Student: How does a nanobody grip a surface where lysines and aspartates sit beside exposed phenylalanines, so that it must cover greasy groups without stranding charges?

Tutor: That is the problem at this site on a Mur ligase C-terminal domain-containing protein from Bacteroidota. Every structure and outcome here is computed, with nothing measured at the bench.

Student: The target is: MTHNADSTVYTDFAHAPSKVMATLAAIKEQNSGKHIIACLELHTYSSLSPNFLPQYKNTLNLADKAIVFYSKHASEIKRLETLKDHEIKSAFNRADLVVAKTKEDLETFFGFRLNNTIVVFMSSGNFDNLDIKKLSATIIN

The starting nanobody is: QVQLVESGGGLVQPGRSLRLSCAASGYISFYLELAWYRQAPGKQRELVASIDSDGYTTYADSVKGRFTISRDNGKNTVYLQMNSLKPEDTAVYYCNVPGWDYWGQGTQVTVSS

Here is the predicted structure of the unmutated complex.
């Protein structure tokens, strides 16, 4: 009998830098020994501004893997200048940061069962209508 | 279910060239970063080169100036051009999305007299 029932998916409304850091710290404290994957949506005008984006420096460092979702669709609707992957990675001070731009990117990344893993989706939005319940079923089962 | 399939490896003499290819067996976004890794016998898998959706590349110091990563988003394919091959480049080469836990079989590159 395989013993692999210990993966969990969290969703959280954290999106401000201090809230993101606090959420990851709490999850890590409660889940010692588990692999942590953080997925943060950047979608507000403030989180995408040159003056605010650097406040995310090191906020994802407690996660073993980190993904930032930066929707090209939402950026075009808001008429925002498109950020490049390396600018986002630099702002977070994390060279291994995965930058996803469509919900299909997230579906591809999370299309597999995970073991001994905590996945936390952090956003004030909905990842371009990502079906997190469906992804959670794939991740856990 | 998406799989990344590596090809183009072989046995070559030092100083020669090989071109590795990596193709997806299903949908993979052109916006995801793609990378080549290698693993020599008895060693840990190491990053060789990466290319992001904006075309920015990185290279391990041991391959700079000799290897070139590129991608063809129209064919959903990533390549590694390996020039001036050395015996130290002997390894199984893998392509992957950085952070993705599933690995293909890789393609063997052997550089030997």
């Amino acid at each position: 009998m395989t013993h692999n029932a210990d993966s969990t998916v969290y969703t959280d409304f954290a999106h401000a830098p201090s809230k993101v850091m606090a959420t990851l710290a709490a999850i890590k404290e409660q889940n010692s020994g588990k692999h942590i994957i953080a997925c943060l949506e950047l979608h507000t005008y403030s989180s995408l501004s040159p003056n605010f984006l650097p406040q995310y420096k090191n906020t994802l460092n407690l996660a073993d893997k980190a993904i930032v979702f930066y929707s090209k669709h939402a950026s075009e609707i808001k008429r925002l200048e498109t950020l490049k992957d390396h600018e986002i990675k630099s702002a977070f001070n994390r060279a291994d940061l995965v930058v996803a731009k469509t919900k299909e990117d997230l579906e591809t990344f999370f299309g597999f069962r995970l073991n001994n893993t905590i996945v936390v989706f952090m956003s004030s939005g909905n990842f371009d209508n990502l079906d997190i319940k469906k992804l959670s079923a794939t991740i856990i089962n | 279910q998406v799989q990344l399939v590596e090809s183009g490896g072989g046995l070559v003499q030092p100083g020669r060239s090989l071109r590795l290819s990596c193709a997806a067996s299903g949908y993979i976004s052109f916006y995801l970063e793609l990378a080549w890794y290698r693993q020599a016998p008895g060693k840990q898998r190491e990053l060789v080169a990466s290319i992001d959706s904006d075309g920015y590349t990185t290279y391990a110091d041991s391959v700079k100036g000799r290897f070139t990563i590129s991608r063809d988003n129209g064919k959903n394919t990533v390549y590694l051009q390996m020039n001036s091959l050395k015996p130290e480049d002997t390894a199984v080469y893998y392509c992957n999305v950085p952070g993705w836990d599933y690995w293909g079989q890789g393609t063997q590159v052997t550089v030997s007299s």

Numbering runs sequentially along each chain, without an antibody scheme. Step one makes S29V, Y56L and G99R in the binder. S29 hydrogen-bonds to target D105, Y56 rests on target H86, and the G99 backbone hydrogen-bonds to target K65. What happens?

Tutor: It ranks far lower than the start, our first baseline, and has no reliable pose. Valine cannot keep serine's hydrogen bond, and arginine may crowd the space glycine leaves, but the effects are inseparable.

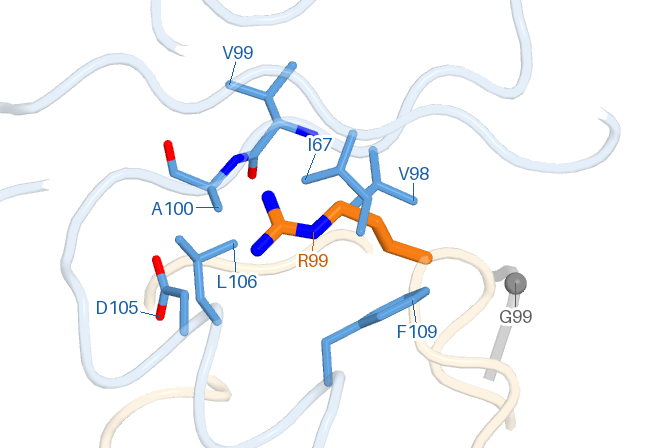
G99R laid onto the earlier pose near target V98, D105 and F109, with the old side chain gray, the new orange and target residues blue. The close-ups each come from a single predicted structure, whose polar contacts are dashed; only those that persist from model to model count as bonds in the text.

Student: Step two combines E33Q and Y56F. Binder E33 forms a salt bridge with target K89, while Y56 lies against H86.

Tutor: This is expected to be a weaker binder, and its placement is uncertain. Glutamine has glutamate's shape without its charge, so losing the bridge is a plausible cause.

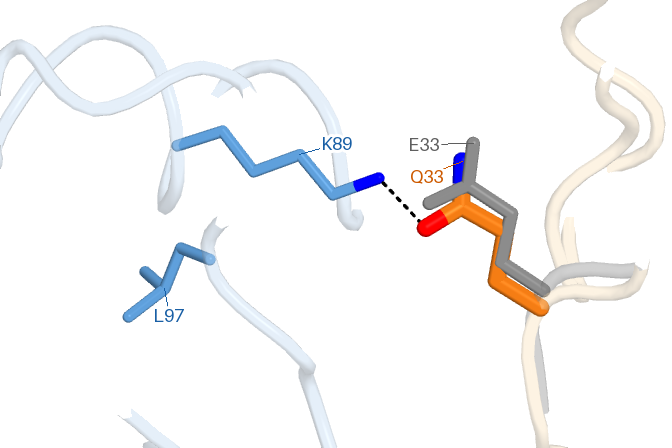
E33Q beside target K89 and L97.

Student: Step three makes L32F, E33L and S53R. Besides the E33 bridge, binder L32 packs against target D105, and S53 hydrogen-bonds to target D85 and K101.

Tutor: It ranks lower, with no dependable pose. The bridging charge is gone again, and arginine near K101 could be repelled.

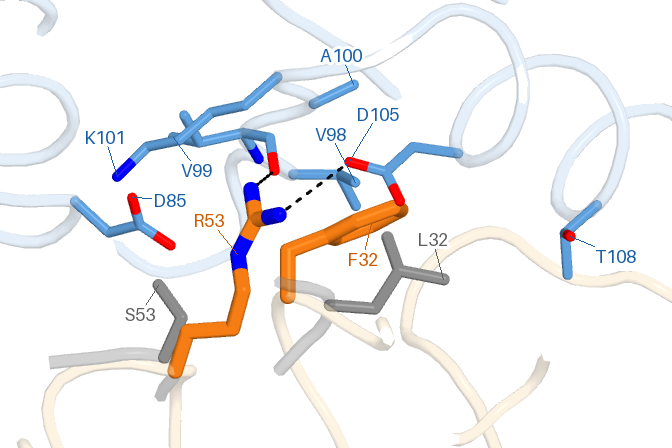
S53R and L32F near target D85, K101 and D105.

Student: Step four is Y31W with D101K. Binder Y31 leans on target K72, K101 and T102; binder D101 pairs with target K65.

Tutor: A much weaker binder is expected. The pose is unresolved, but placing lysine opposite lysine probably turns attraction into repulsion.

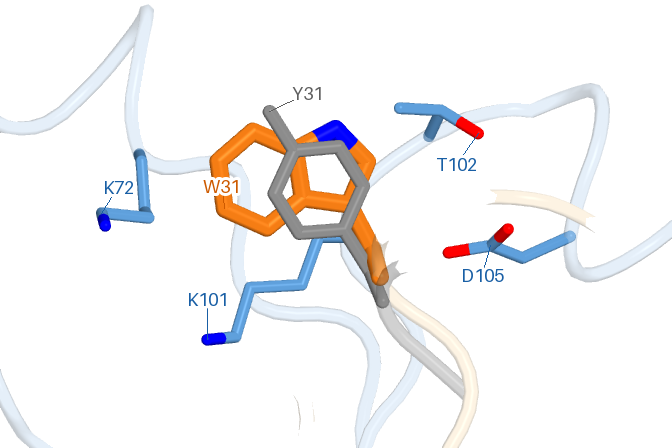
Y31W among target K72, K101 and T102.

Student: Step five uses Y31W alongside Y27T and Y102G. Binder Y27 grazes target E104 and T108, and Y102 covers target F112 while hydrogen-bonding to the target's R113 backbone.

Tutor: It ranks lower, again without a trustworthy pose. Glycine offers no ring to F112, though the bulkier tryptophan may contribute too.

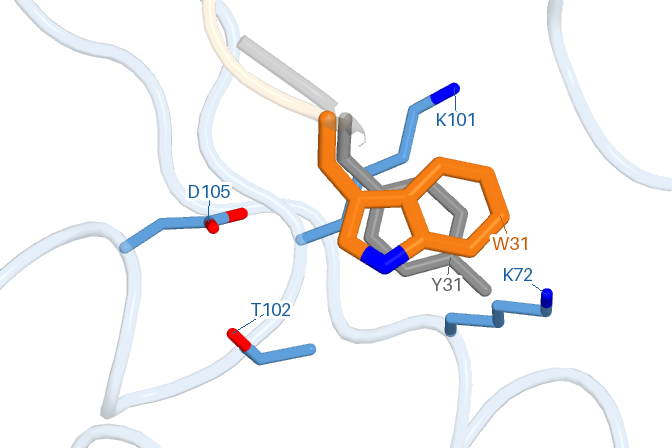
Y31W with target K72, K101, T102 and D105.

Student: Step six changes the CDR3 loop: P98F, D101H and Y102F. P98 brushes target V98 and F109, D101 bridges to K65, and Y102 sits on F112.

Tutor: This ranks higher and becomes the baseline, so all three substitutions carry forward. Binder F98 packs on target D96, H101 on K65 and F112, and F102 on F112. Binder V97 and W100 now reach F109, while Q1 leaves F112. Broader coverage of the target's rings may outweigh the lost polar bonds, though no single substitution can claim the gain.

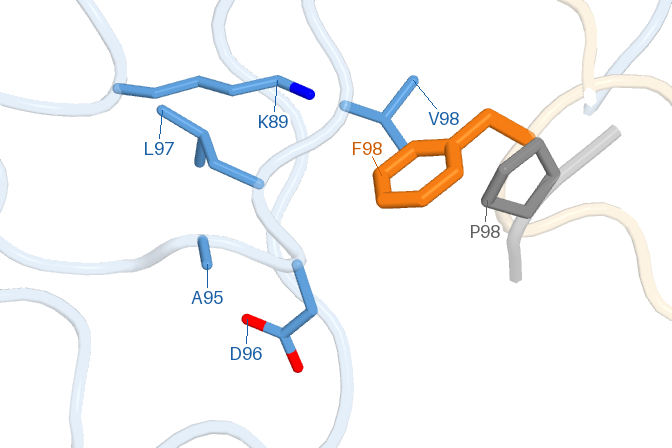
P98F near target A95, D96 and V98.

Student: Step seven makes F98L and W100V, where F98 contacts D96 and W100 spans F109 and F112.

Tutor: The ranking falls far lower. L98 only skims target K89 and V98, and V100 touches just F109. Binder V97 loses F109 and H101 loses F112, suggesting that the large rings support the whole loop's fit.

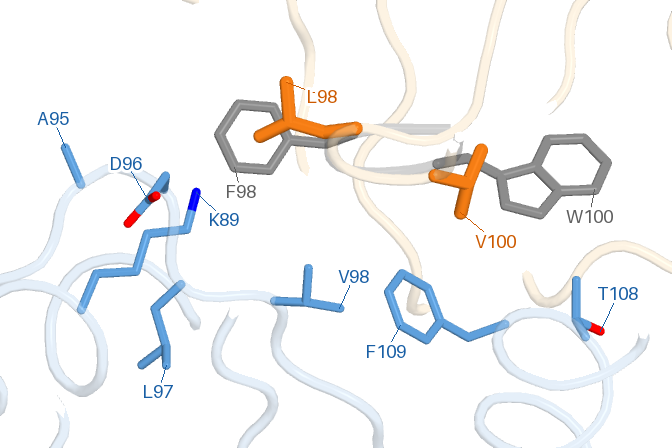
F98L and W100V near target D96, V98 and F109.

Student: Step eight is F98I with F102Y, at the residues facing D96 and F112 respectively.

Tutor: Expect a weaker binder. I98 makes only glancing contacts, and Y102 has no stable partner. Both positions loosen, which probably explains the drop.

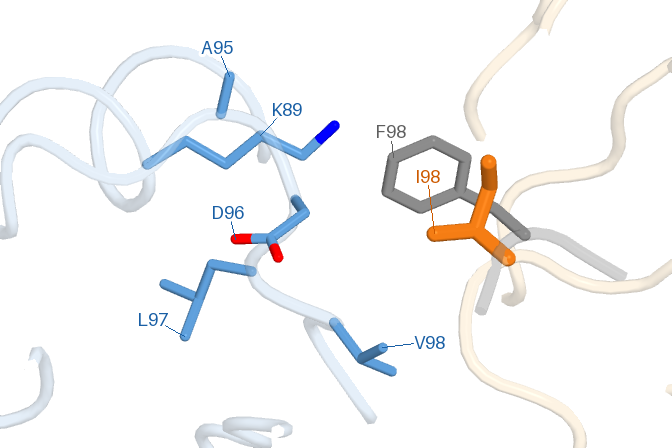
F98I near target D96, L97 and V98.

Student: Step nine makes S29Y, L32V and D54A. S29 bonds to D105, and L32 now packs on target D105, T108 and F109. Binder D54 bridges to target K72 and touches target K84, close to the like-charged D85.

Tutor: It ranks far lower, with no convincing pose. Tyrosine may be too large for serine's place, valine too short for leucine's, and alanine cannot form a salt bridge.

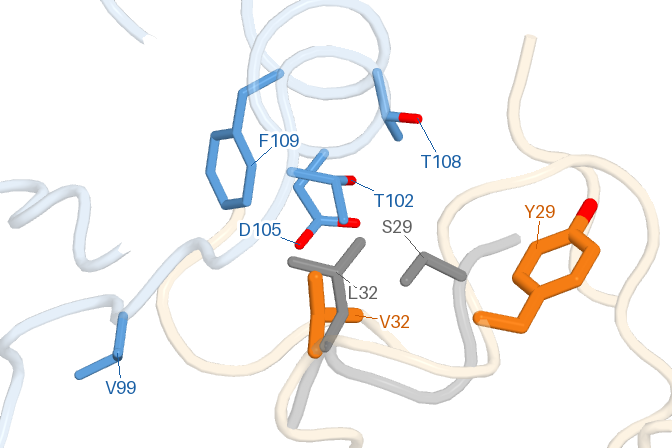
L32V and S29Y laid onto the earlier pose near target D105, T108 and F109.

Student: Step ten pairs E33Y with F98P, changing the partners of K89 and D96.

Tutor: That is expected to be a far weaker binder, and it finds no settled position. Removing both a charge pair and a packing ring may be too much.

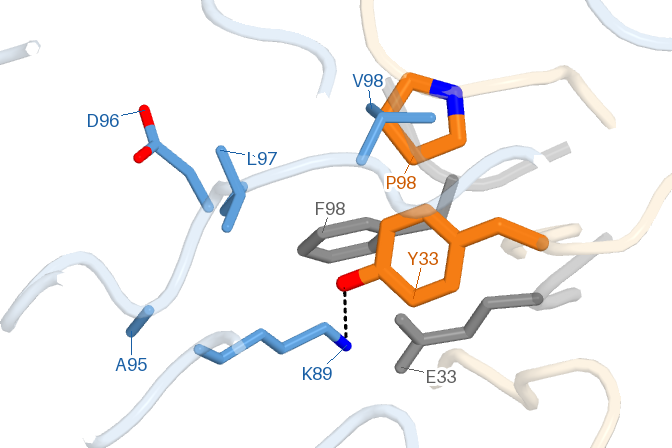
F98P and E33Y near target K89, D96 and V98.

Student: Step eleven makes E33Y with V97I. E33 holds K89, and binder V97 touches F109.

Tutor: This also ranks far lower, and the pose shifts. Y33 packs on target V98 and hydrogen-bonds to the target's V99 backbone, while I97 keeps F109. Binder F98 gains V98 and W100 gains target I37 and K65, but L32 loses T108 and H101 loses F112. The new contacts apparently cannot replace the bridge and the earlier fit.

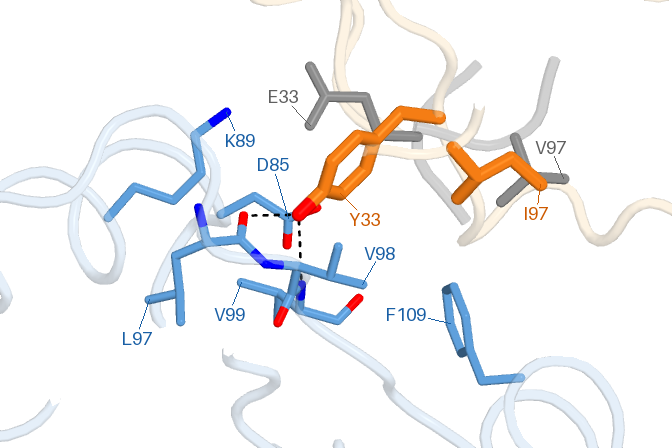
E33Y and V97I near target K89, V98, V99 and F109.

Student: Step twelve makes D54N, G99W and H101D. D54 bridges to K72, the G99 backbone bonds to K65, and H101 packs on K65 and F112.

Tutor: It ranks lower. W99 keeps the backbone bond and adds contacts with D96 and V98, and D101 restores the K65 bridge. N54 bonds to the D85 backbone. Losing the K72 bridge and histidine's contact with F112 may outweigh those additions.

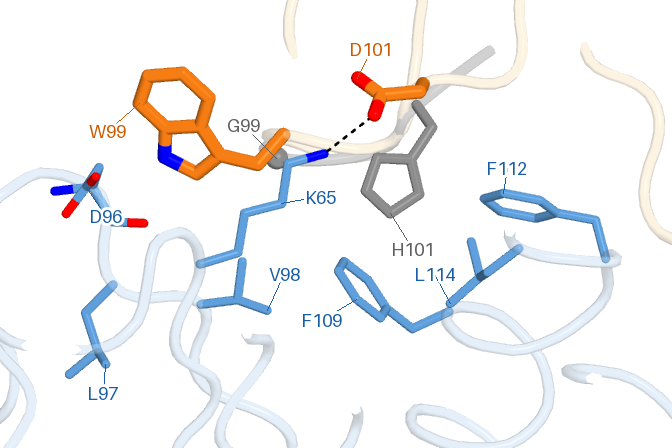
G99W and H101D near target K65, D96, V98 and F112.

Student: Step thirteen combines F30K and Y56F. Binder F30 has no consistent target contact, and Y56 rests on H86.

Tutor: This is expected to be a stronger binder, and both substitutions join the baseline. K30 has no lasting partner either, and F56 still rests on H86, so the contacts leave the gain unexplained. Since Y56F also appears in step two, E33Q looks the likelier cause of that loss.

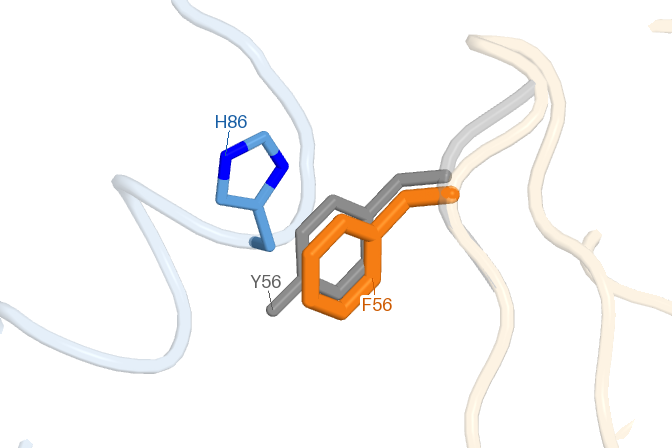
Y56F beside target H86.

Student: Step fourteen makes Y31F, F98L and F102W. Y31 lies on K72, K101 and T102, F98 on D96, and F102 on F112.

Tutor: It ranks far lower, although each replacement keeps those partners. L32 loses T108, and W100 loses a hydrogen bond it has in the baseline to the T108 backbone. Altered side-chain shapes may unsettle their neighbors.

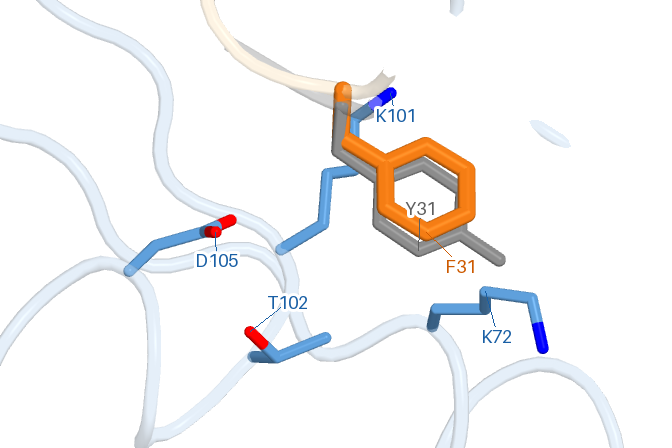
Y31F among target K72, K101 and T102.

Student: Step fifteen is S53W with G99S. S53 hydrogen-bonds to D85, and G99 uses its backbone to bond to K65.

Tutor: The prediction is a much weaker binder. S99 retains the backbone bond, but W53 trades the D85 bond for packing on K72 and K101. Binder D52 loses D85, and W100 loses its T108 bond. Tryptophan may be too bulky for this polar spot.

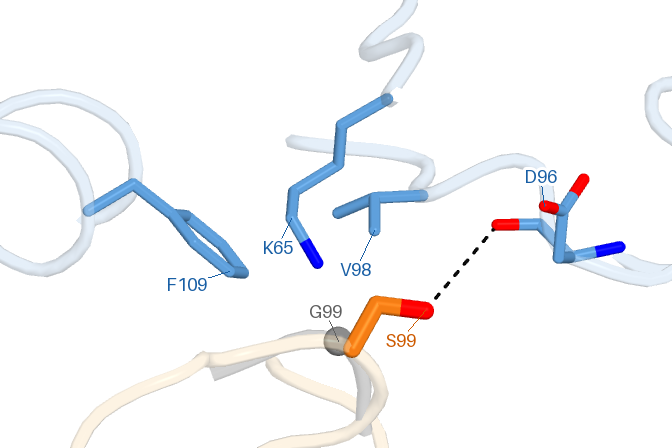
G99S near target K65, D96, V98 and F109.

Student: Step sixteen makes Y31Q, D54N and F102W. Y31 contacts K72, K101 and T102, D54 now touches K84 and bonds to the D85 backbone, and F102 covers F112.

Tutor: This ranks far lower. Q31 retains only K101, and N54 merely grazes it. W102 stays on F112, but W100 again loses its T108 bond. Thinner contact around the lysines is a likely contributor.

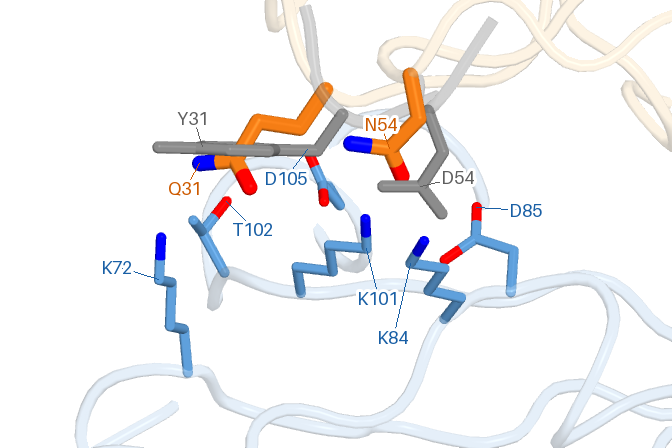
Y31Q and D54N near target K72, K84, D85 and K101.

Student: Which design is best overall?

Tutor: The one from step thirteen, carrying F30K, Y56F, P98F, D101H and Y102F. It ranks far higher than the start, with a moderately confident predicted interface: QVQLVESGGGLVQPGRSLRLSCAASGYISKYLELAWYRQAPGKQRELVASIDSDGFTTYADSVKGRFTISRDNGKNTVYLQMNSLKPEDTAVYYCNVFGWHFWGQGTQVTVSS

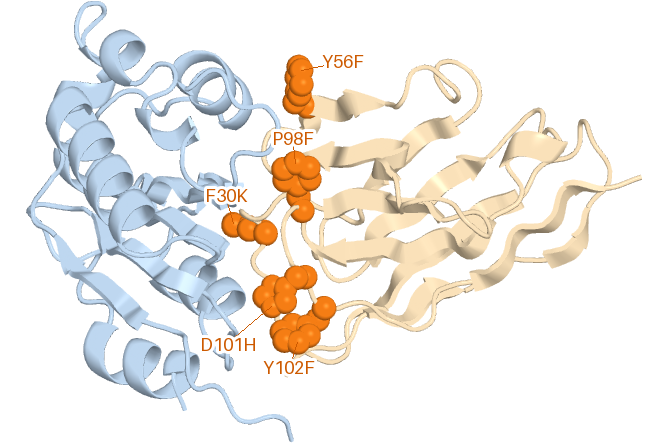
The final complex, with the target pale blue, the binder pale orange and the changed side chains as orange spheres.

Student: So what does this target want from a binder?

Tutor: The predictions favor a ring-rich CDR3: binder F98 against target D96, and W100, H101 and F102 around target F112, with V97, W100 and L32 covering F109. Binder Y31 suits the lysine stems of target K72 and K101, and F56 suits H86. Polar anchors complete the fit: acidic E33 for target K89, small hydrogen-bonding S29 and S53 for target D105 and D85, D54 by target K84, and the G99 backbone for target K65.

They disfavor removing the charge at binder 33, shrinking the rings at 98 and 100, adding bulk at 29 or 53, and putting lysine opposite K65. Because substitutions always come in groups, these remain inferences about individual positions.